An arginine on a loop of the target, an SH3 domain-containing protein from Streptosporangiales, lay between the two chains of the starting antibody Fv and formed hydrogen bonds with both. Every structure and every effect on binding described here was computed, not measured.

Target: MRLALNVRRFAVAAAAVTATAGLLPITATAAQAAPAGPVPASAHAAQRLDFRAPGIIIWSEPRKGSVRRGLGYPGQGFESDKVEKHAYYMCDNGLDTEWWYHGRNVGTGVTGWVPACNLTY

Starting Fv: VH: EVQLQQSGPELVKPGASVKISCKTSGYNFTHYDLYWVKQSLGKSLEWIGGNDPRTGEITYKQFFKGKATLTVDKSSSTAYMELRSLTSEDSAVYYCAREGSRDPSSFAFWGQGTSVTVSS VL: DIVMTQSQKFMSTSVGDRVSVTCKSSQNIDGFLAWYQQKPGQSPKALIYSASYRFSGVPDHFTGSGSGTDFTLTISNVQSADLAEYFCQQYKDDPFTFGGGTKLEIK

Backbone model:
């Protein structure tokens, strides 16, 4: 499983044409909400992710150097309610990101922000 | 392959200043914070402060504000610490250290140390 | 400031023994603890992060354990090359602080 949100930024995206009737521009490809689900964004669904590696930090704000709220470990699960573009973060797997998930470590209950490159499906 | 190479030993008089360098290689200088640590004879290690070379943010342990000045030069991938108004209490070995990539603010890589001796 | 206490300043052991170095924090630091080895005349070397995970290249006879306030570095099958001083360090909150060190001597 790749980060659905793989490095392909979910900078809001677009959708299908229902030409015949007033379209909401399908412009919003939001839907791929899922893996794809940047926009899942939306208000819609919490998205279940997991920690990529042992000892992933859950931050109080979407930036390095904010308060460390706790740790995440593979298998605990991270249930995210939103994803937003914020501060730059370099992960130890060679990827970097400006995208951050807010959510909760399902195993521990700790809430906070995790950079996208530290989460996986 | 990450290396932190510090400048050589310093023997200085009380009241003088010294500037210690820490030249880095083997990684992108802007990706990780650098820290400075003091080790006095007979005492433990003491965190002085750190630089975020990407943003320019600097943090100091309160005790070292006014004593130490931390700077970086991105073009040479080098961090500096200047210690001013030296006294015998400043005699120590000073280390630069780079944070861990998964574990920011742990000290994953260390320089070889710079001995500073303050004597009259 | 979070105070890190290593109650044993010196420990003496023999090659082949198992030794445990303890570290206590003055408040909960979750698992934000690292261990360092400093051999005589050398700079510190990172051993353990996140209380129990070895840095790359660290031999598996070093193991870390603990969480919250009580932490242990265990050195099994001690070797002469393990003659060093061992420091714990918390990185939960700044100022980041170190224990006073434990010198391991080998008979």
């Amino acid at each position: 499983m790749r980060l659905a949100l793989n490095v392909r930024r979910f900078a809001v995206a677009a959708a299908a044409v229902t030409a015949t009737a007033g379209l909401l521009p399908i412009t919003a490809t939001a839907a791929q909400a899922a893996p794809a689900g940047p926009v899942p964004a939306s208000a819609h669904a919490a998205q279940r992710l997991d920690f990529r590696a042992p000892g992933i930090i859950i931050w109080s704000e979407p930036r390095k150097g904010s308060v460390r709220r706790g740790l995440g470990y593979p298998g605990q699960g991270f249930e995210s309610d939103k994803v937003e573009k914020h501060a730059y973060y370099m992960c130890d797997n060679g990827l970097d990101t400006e995208w951050w998930y807010h959510g909760r470590n399902v195993g521990t209950g700790v809430t906070g922000w995790v950079p996208a490159c530290n989460l996986t499906y | 392959e990450v290396q932190l190479q510090q400048s050589g030993p310093e023997l200085v008089k009380p009241g003088a200043s010294v500037k210690i360098s820490c030249k880095t290689s083997g990684y992108n200088f802007t990706h990780y914070d650098l820290y400075w640590v003091k080790q006095s004879l007979g005492k433990s290690l003491e965190w002085i402060g750190g630089n975020d070379p990407r943003t320019g943010e600097i943090t100091y342990k309160q005790f070292f504000k006014g004593k130490a000045t931390l700077t970086v030069d991105k073009s040479s991938s080098t961090a500096y610490m200047e210690l001013r108004s030296l006294t015998s209490e400043d005699s120590a070995v000073y280390y630069c250290a780079r944070e861990g990539s998964r574990d920011p603010s742990s000290f994953a890589f260390w320089g070889q140390g710079t001995s500073v001796t303050v004597s009259s | 400031d979070i105070v890190m206490t290593q109650s044993q300043k010196f420990m003496s052991t023999s090659v082949g023994d198992r030794v445990s170095v303890t570290c206590k924090s003055s408040q909960n630091i979750d698992g934000f603890l690292a261990w360092y080895q400093q051999k005589p005349g050398q700079s510190p070397k990172a051993l353990i992060y996140s209380a129990s995970y070895r840095f790359s290249g660290v031999p598996d006879h070093f193991t870390g354990s603990g969480s919250g306030t009580d932490f242990t570095l265990t050195i099994s099958n001690v070797q002469s090359a393990d003659l060093a001083e061992y420091f714990c360090q918390q990185y939960k909150d700044d100022p980041f602080t170190f224990g006073g060190g434990t010198k391991l001597e080998i008979k």

Numbering is sequential along each chain, and residues without a VH or VL label belong to the target. The arginine was Arg68; nearby, Lys64 formed salt bridges with VH Asp33 and VH Glu99. Each mutation was made in, and compared with, the best design so far, called the reference.

Trial 1 put asparagine in place of VH Arg102 in CDR-H3. The arginine had formed a salt bridge with Asp92, hydrogen-bonded to the Pro54 backbone and lain against Ile56, close to Arg52. Computed binding went up sharply. Asparagine still packed against Ile56 and Asp92 and hydrogen-bonded to Arg52 and Asp92, so a neutral amide probably suited these oppositely charged neighbors while removing the repulsion from Arg52. This became the reference.

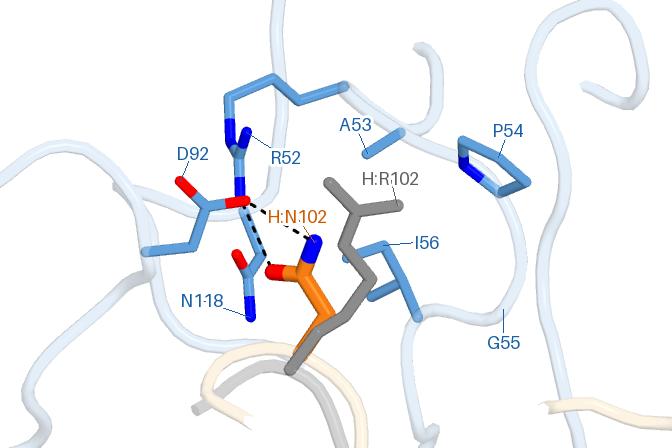
Asparagine (orange) in place of VH Arg102 (gray), with target residues in blue, including Arg52, Ile56 and Asp92. In every panel, a dashed line is a polar contact in that particular model; a bond that most other predictions lack is treated as absent in the text.

Trial 2 tested leucine in place of VL Lys92, a CDR-L3 residue hydrogen-bonded to the Arg68 backbone. The result was a predicted gain. Leucine only grazed Arg68, but shedding a positive charge beside it may have outweighed the lost bond. The mutation joined VH Asn102 in the reference.

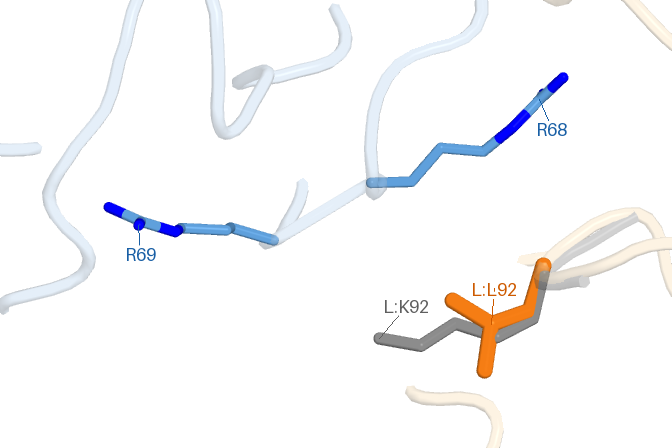
Leucine in place of VL Lys92, beside Arg68 and Arg69.

In trial 3, tryptophan stood in place of VL Tyr49, a framework residue that brushed Pro54. This was predicted to be very damaging. Tryptophan made only faint contact with Pro54 and Gly55, and the VL Tyr91 backbone lost its hydrogen bond to Arg68, suggesting that the larger ring disturbed its neighbors.

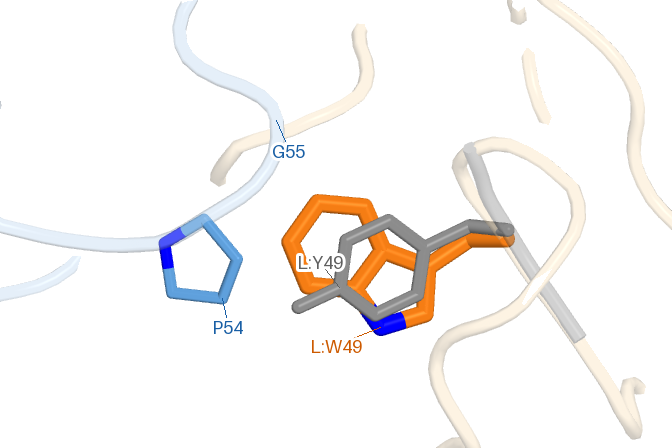
Tryptophan in place of VL Tyr49, near Pro54 and Gly55.

Trial 4 introduced glutamine in place of VL Ser50, which lightly touched Gly55, Leu71 and Tyr73 from CDR-L2. A large predicted loss followed. The Fv could no longer be placed reliably on the target; perhaps the longer side chain lacked room.

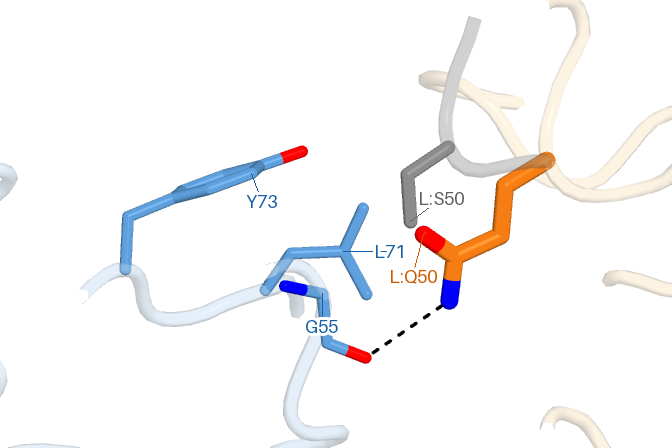
Glutamine in place of VL Ser50, with Gly55, Leu71 and Tyr73.

Leucine in place of VL Phe96, a CDR-L3 residue in marginal contact with Arg68, was trial 5. It was predicted to be tolerated, with binding about unchanged. Leucine had no consistent target contact, so the ring had probably contributed little. The reference kept phenylalanine.

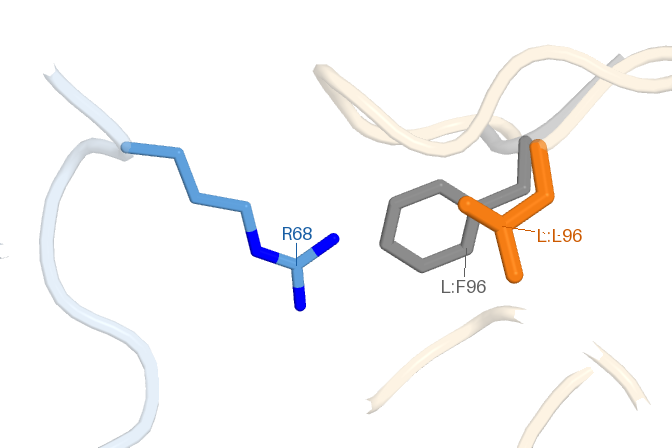
Leucine in place of VL Phe96, near Arg68.

Trial 6 put serine in place of VH Asn102, which hydrogen-bonded to Arg52 and rested against Ile56 and Asp92. Computed binding went down. Serine merely skimmed Pro54 through Ile57 and Cys91, although VH His31 and VH Tyr32 gained hydrogen bonds to Asn93. It was probably too short to fill the space asparagine had occupied.

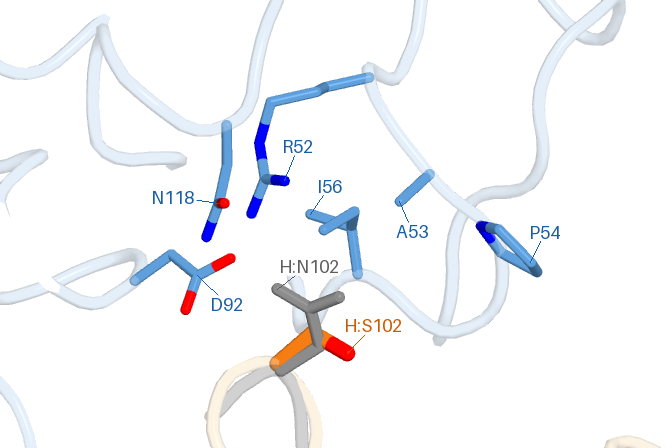
Serine in place of VH Asn102, among residues including Arg52, Ile56 and Asp92.

For trial 7, aspartate went in place of VH Arg54, which lay against Tyr88 from CDR-H2. The mutation was computed to be strongly unfavorable. Aspartate hardly reached Tyr88; a short, negative side chain was presumably a poor substitute for a long cation beside an aromatic ring.

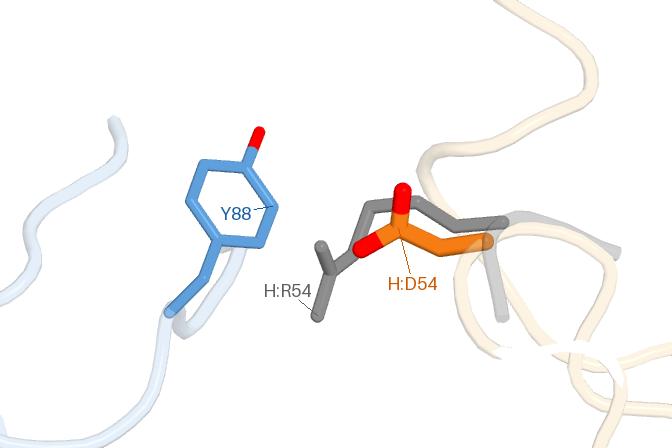
Aspartate in place of VH Arg54, beside Tyr88.

Trial 8 used isoleucine in place of VL Tyr53, a CDR-L2 residue packed against Pro54 and Tyr73. The predicted loss was large. Isoleucine kept Pro54 but lost Tyr73, and VH Asn102 lost its packing against Ile56. The broad ring apparently spanned a surface that a branched side chain could not.

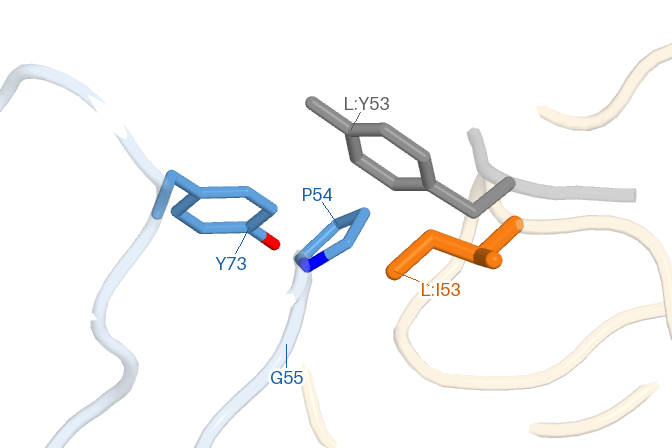
Isoleucine in place of VL Tyr53, with Pro54, Gly55 and Tyr73.

Trial 9 had histidine in place of VH Tyr32, which leaned on Met90 from CDR-H1. This was predicted to be damaging. Histidine retained only a glancing contact, probably because its smaller, more polar ring covered the methionine less well.

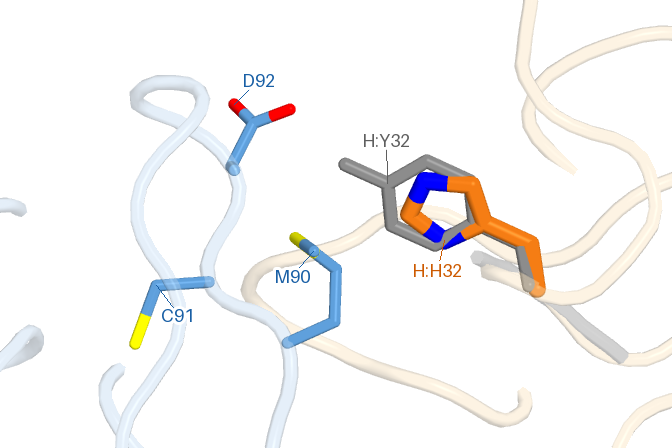
Histidine in place of VH Tyr32, with Met90, Cys91 and Asp92.

In trial 10, arginine went in place of VL Ser50, at the fringe of Gly55, Leu71 and Tyr73. Computed binding went far down. No dependable arrangement of the complex emerged, leaving crowding a plausible but unconfirmed cause.

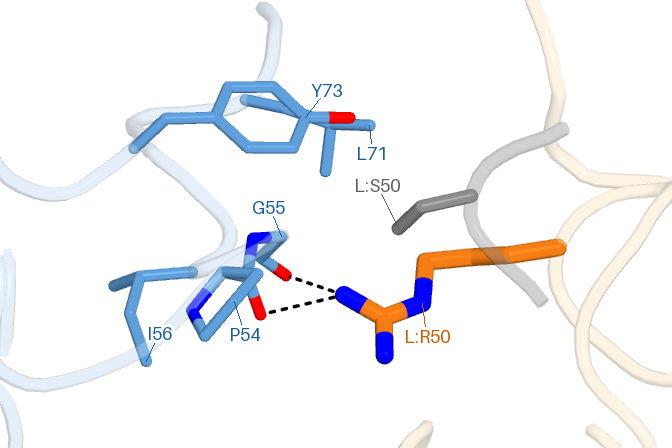
Arginine in place of VL Ser50, near residues including Gly55, Leu71 and Tyr73.

Trial 11 put lysine in place of VH Ser101, a CDR-H3 residue that sat against Asp92 and hydrogen-bonded to it. It was computed to be highly unfavorable. Lysine touched Asp92 without a hydrogen bond or salt bridge, while VH Tyr32 lost its packing on Met90 and VH Asn102 its hold on Arg52 and Ile56. Despite the complementary charge, its length seemed to disrupt the surrounding fit.

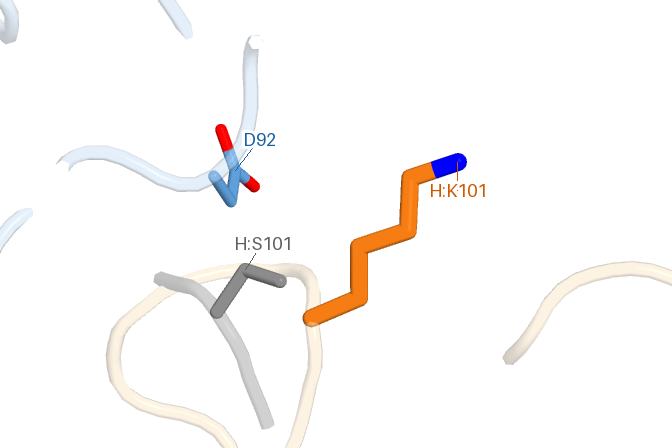
Lysine in place of VH Ser101, beside Asp92.

Valine in place of VL Gly31, which just reached Leu71 from CDR-L1, made up trial 12. It brought a large predicted loss. The binding position became uncertain, so contacts offered no explanation; the loop may have needed glycine's small size or backbone freedom.

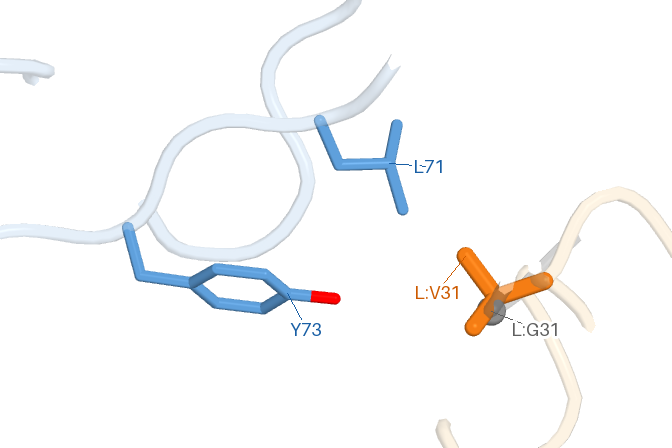
Valine in place of VL Gly31, near Leu71 and Tyr73.

Trial 13 tested asparagine in place of VL Ser50, with its light contacts to Gly55, Leu71 and Tyr73. This was predicted to be severely damaging. The complex again had no reliable geometry. Glutamine, arginine and asparagine are all larger than serine, which pointed to size more than charge.

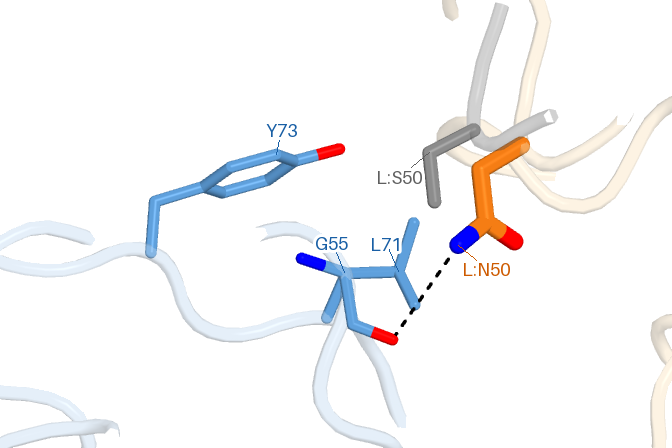
Asparagine in place of VL Ser50, with Gly55, Leu71 and Tyr73.

Trial 14 set phenylalanine in place of VH Arg54, the packing partner of Tyr88. Computed binding went down steeply. Phenylalanine still lay against Tyr88, so packing alone did not explain the result. Taken with aspartate, it suggested that arginine's charge or reach mattered.

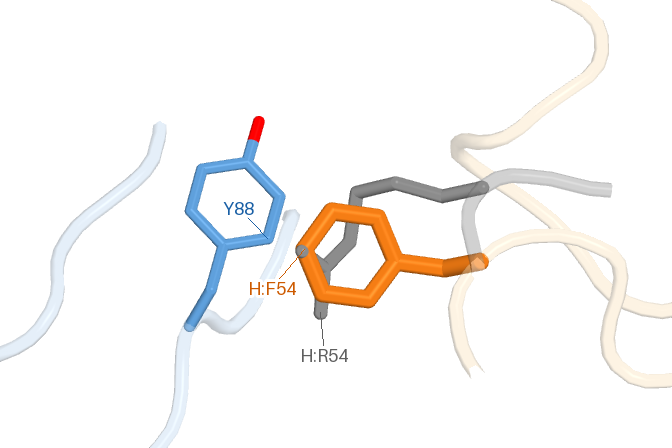
Phenylalanine in place of VH Arg54, beside Tyr88.

In trial 15, leucine stood in place of VL Phe32, whose ring nestled among Ile57, Arg68, Gly70 and Leu71 from CDR-L1. The outcome was a large predicted loss. Leucine lost Gly70 while keeping the others; a flat ring probably fitted better over the backbone that glycine leaves exposed.

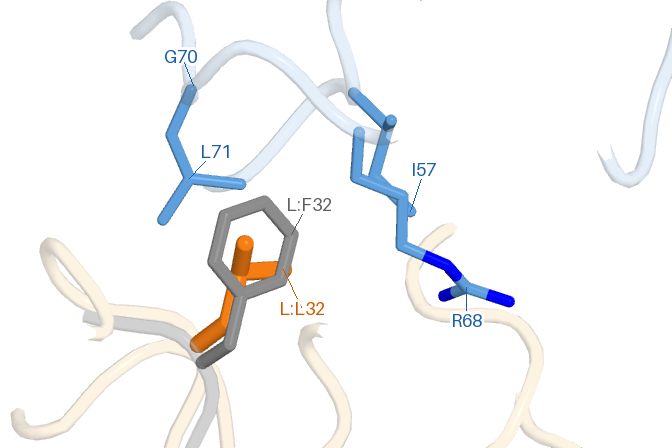
Leucine in place of VL Phe32, with Ile57, Arg68, Gly70 and Leu71.

Trial 16 put asparagine in place of VH Asp103, a CDR-H3 residue with no persistent target contact. The mutation was predicted to be advantageous. Asparagine had no such contact either, and VH Asn102 lost its hydrogen bond to Arg52, so the contacts did not account for the gain. Removing the charge may have altered the loop's preferred shape. This became the reference.

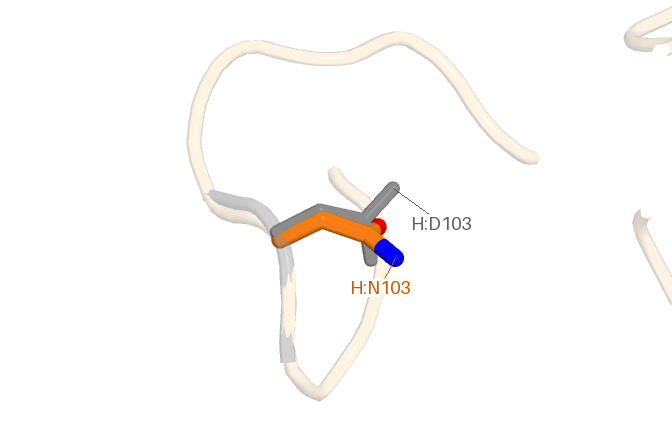
Asparagine in place of VH Asp103, with no target residue near enough to draw.

Trial 17 introduced isoleucine in place of VH His31, which rested on Met90 from CDR-H1. It was computed to be very unfavorable. Isoleucine still packed there, but VH Tyr32 lost a hydrogen bond to the Cys91 backbone, possibly because the branched side chain shifted the loop.

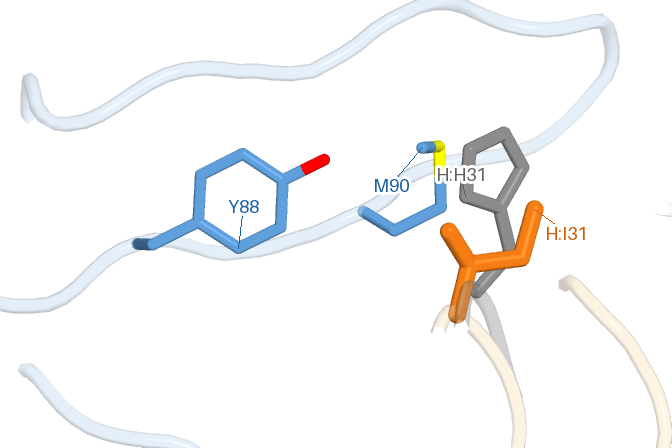
Isoleucine in place of VH His31, near Tyr88 and Met90.

The best design combined VH Asn102, VH Asn103 and VL Leu92, with a confidently modelled interface and a large predicted gain over the start.

Final Fv: VH: EVQLQQSGPELVKPGASVKISCKTSGYNFTHYDLYWVKQSLGKSLEWIGGNDPRTGEITYKQFFKGKATLTVDKSSSTAYMELRSLTSEDSAVYYCAREGSNNPSSFAFWGQGTSVTVSS VL: DIVMTQSQKFMSTSVGDRVSVTCKSSQNIDGFLAWYQQKPGQSPKALIYSASYRFSGVPDHFTGSGSGTDFTLTISNVQSADLAEYFCQQYLDDPFTFGGGTKLEIK

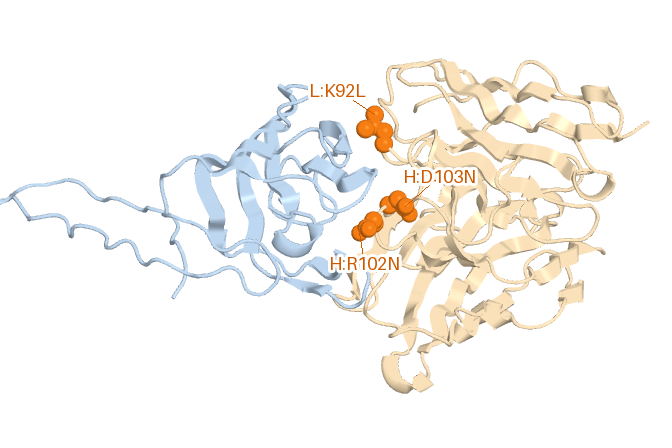
The final complex, with the target pale blue, the Fv pale orange and the side chains that differ from the start as orange spheres.

Overall, the predictions favored aromatic rings at VL Phe32, over Ile57 and Gly70, and at VL Tyr53, across Pro54 and Tyr73. They also favored VH His31 and VH Tyr32 on Met90, and VH Arg54 on Tyr88. The salt bridges to Lys64 and the hydrogen bonds to Arg68 from VH Pro104, VH Ser105 and VL Tyr91 remained in the final design, though those binder residues were never mutated.

Each predicted gain removed a charge, leaving an amide at VH Asn102 between Arg52 and Asp92, another at VH Asn103, and a nonpolar VL Leu92 beside Arg68. The predictions argued against positive charge next to those target arginines, against giving up VH Arg54, and against added bulk at VL Gly31, VL Tyr49, VL Ser50 and VH Ser101.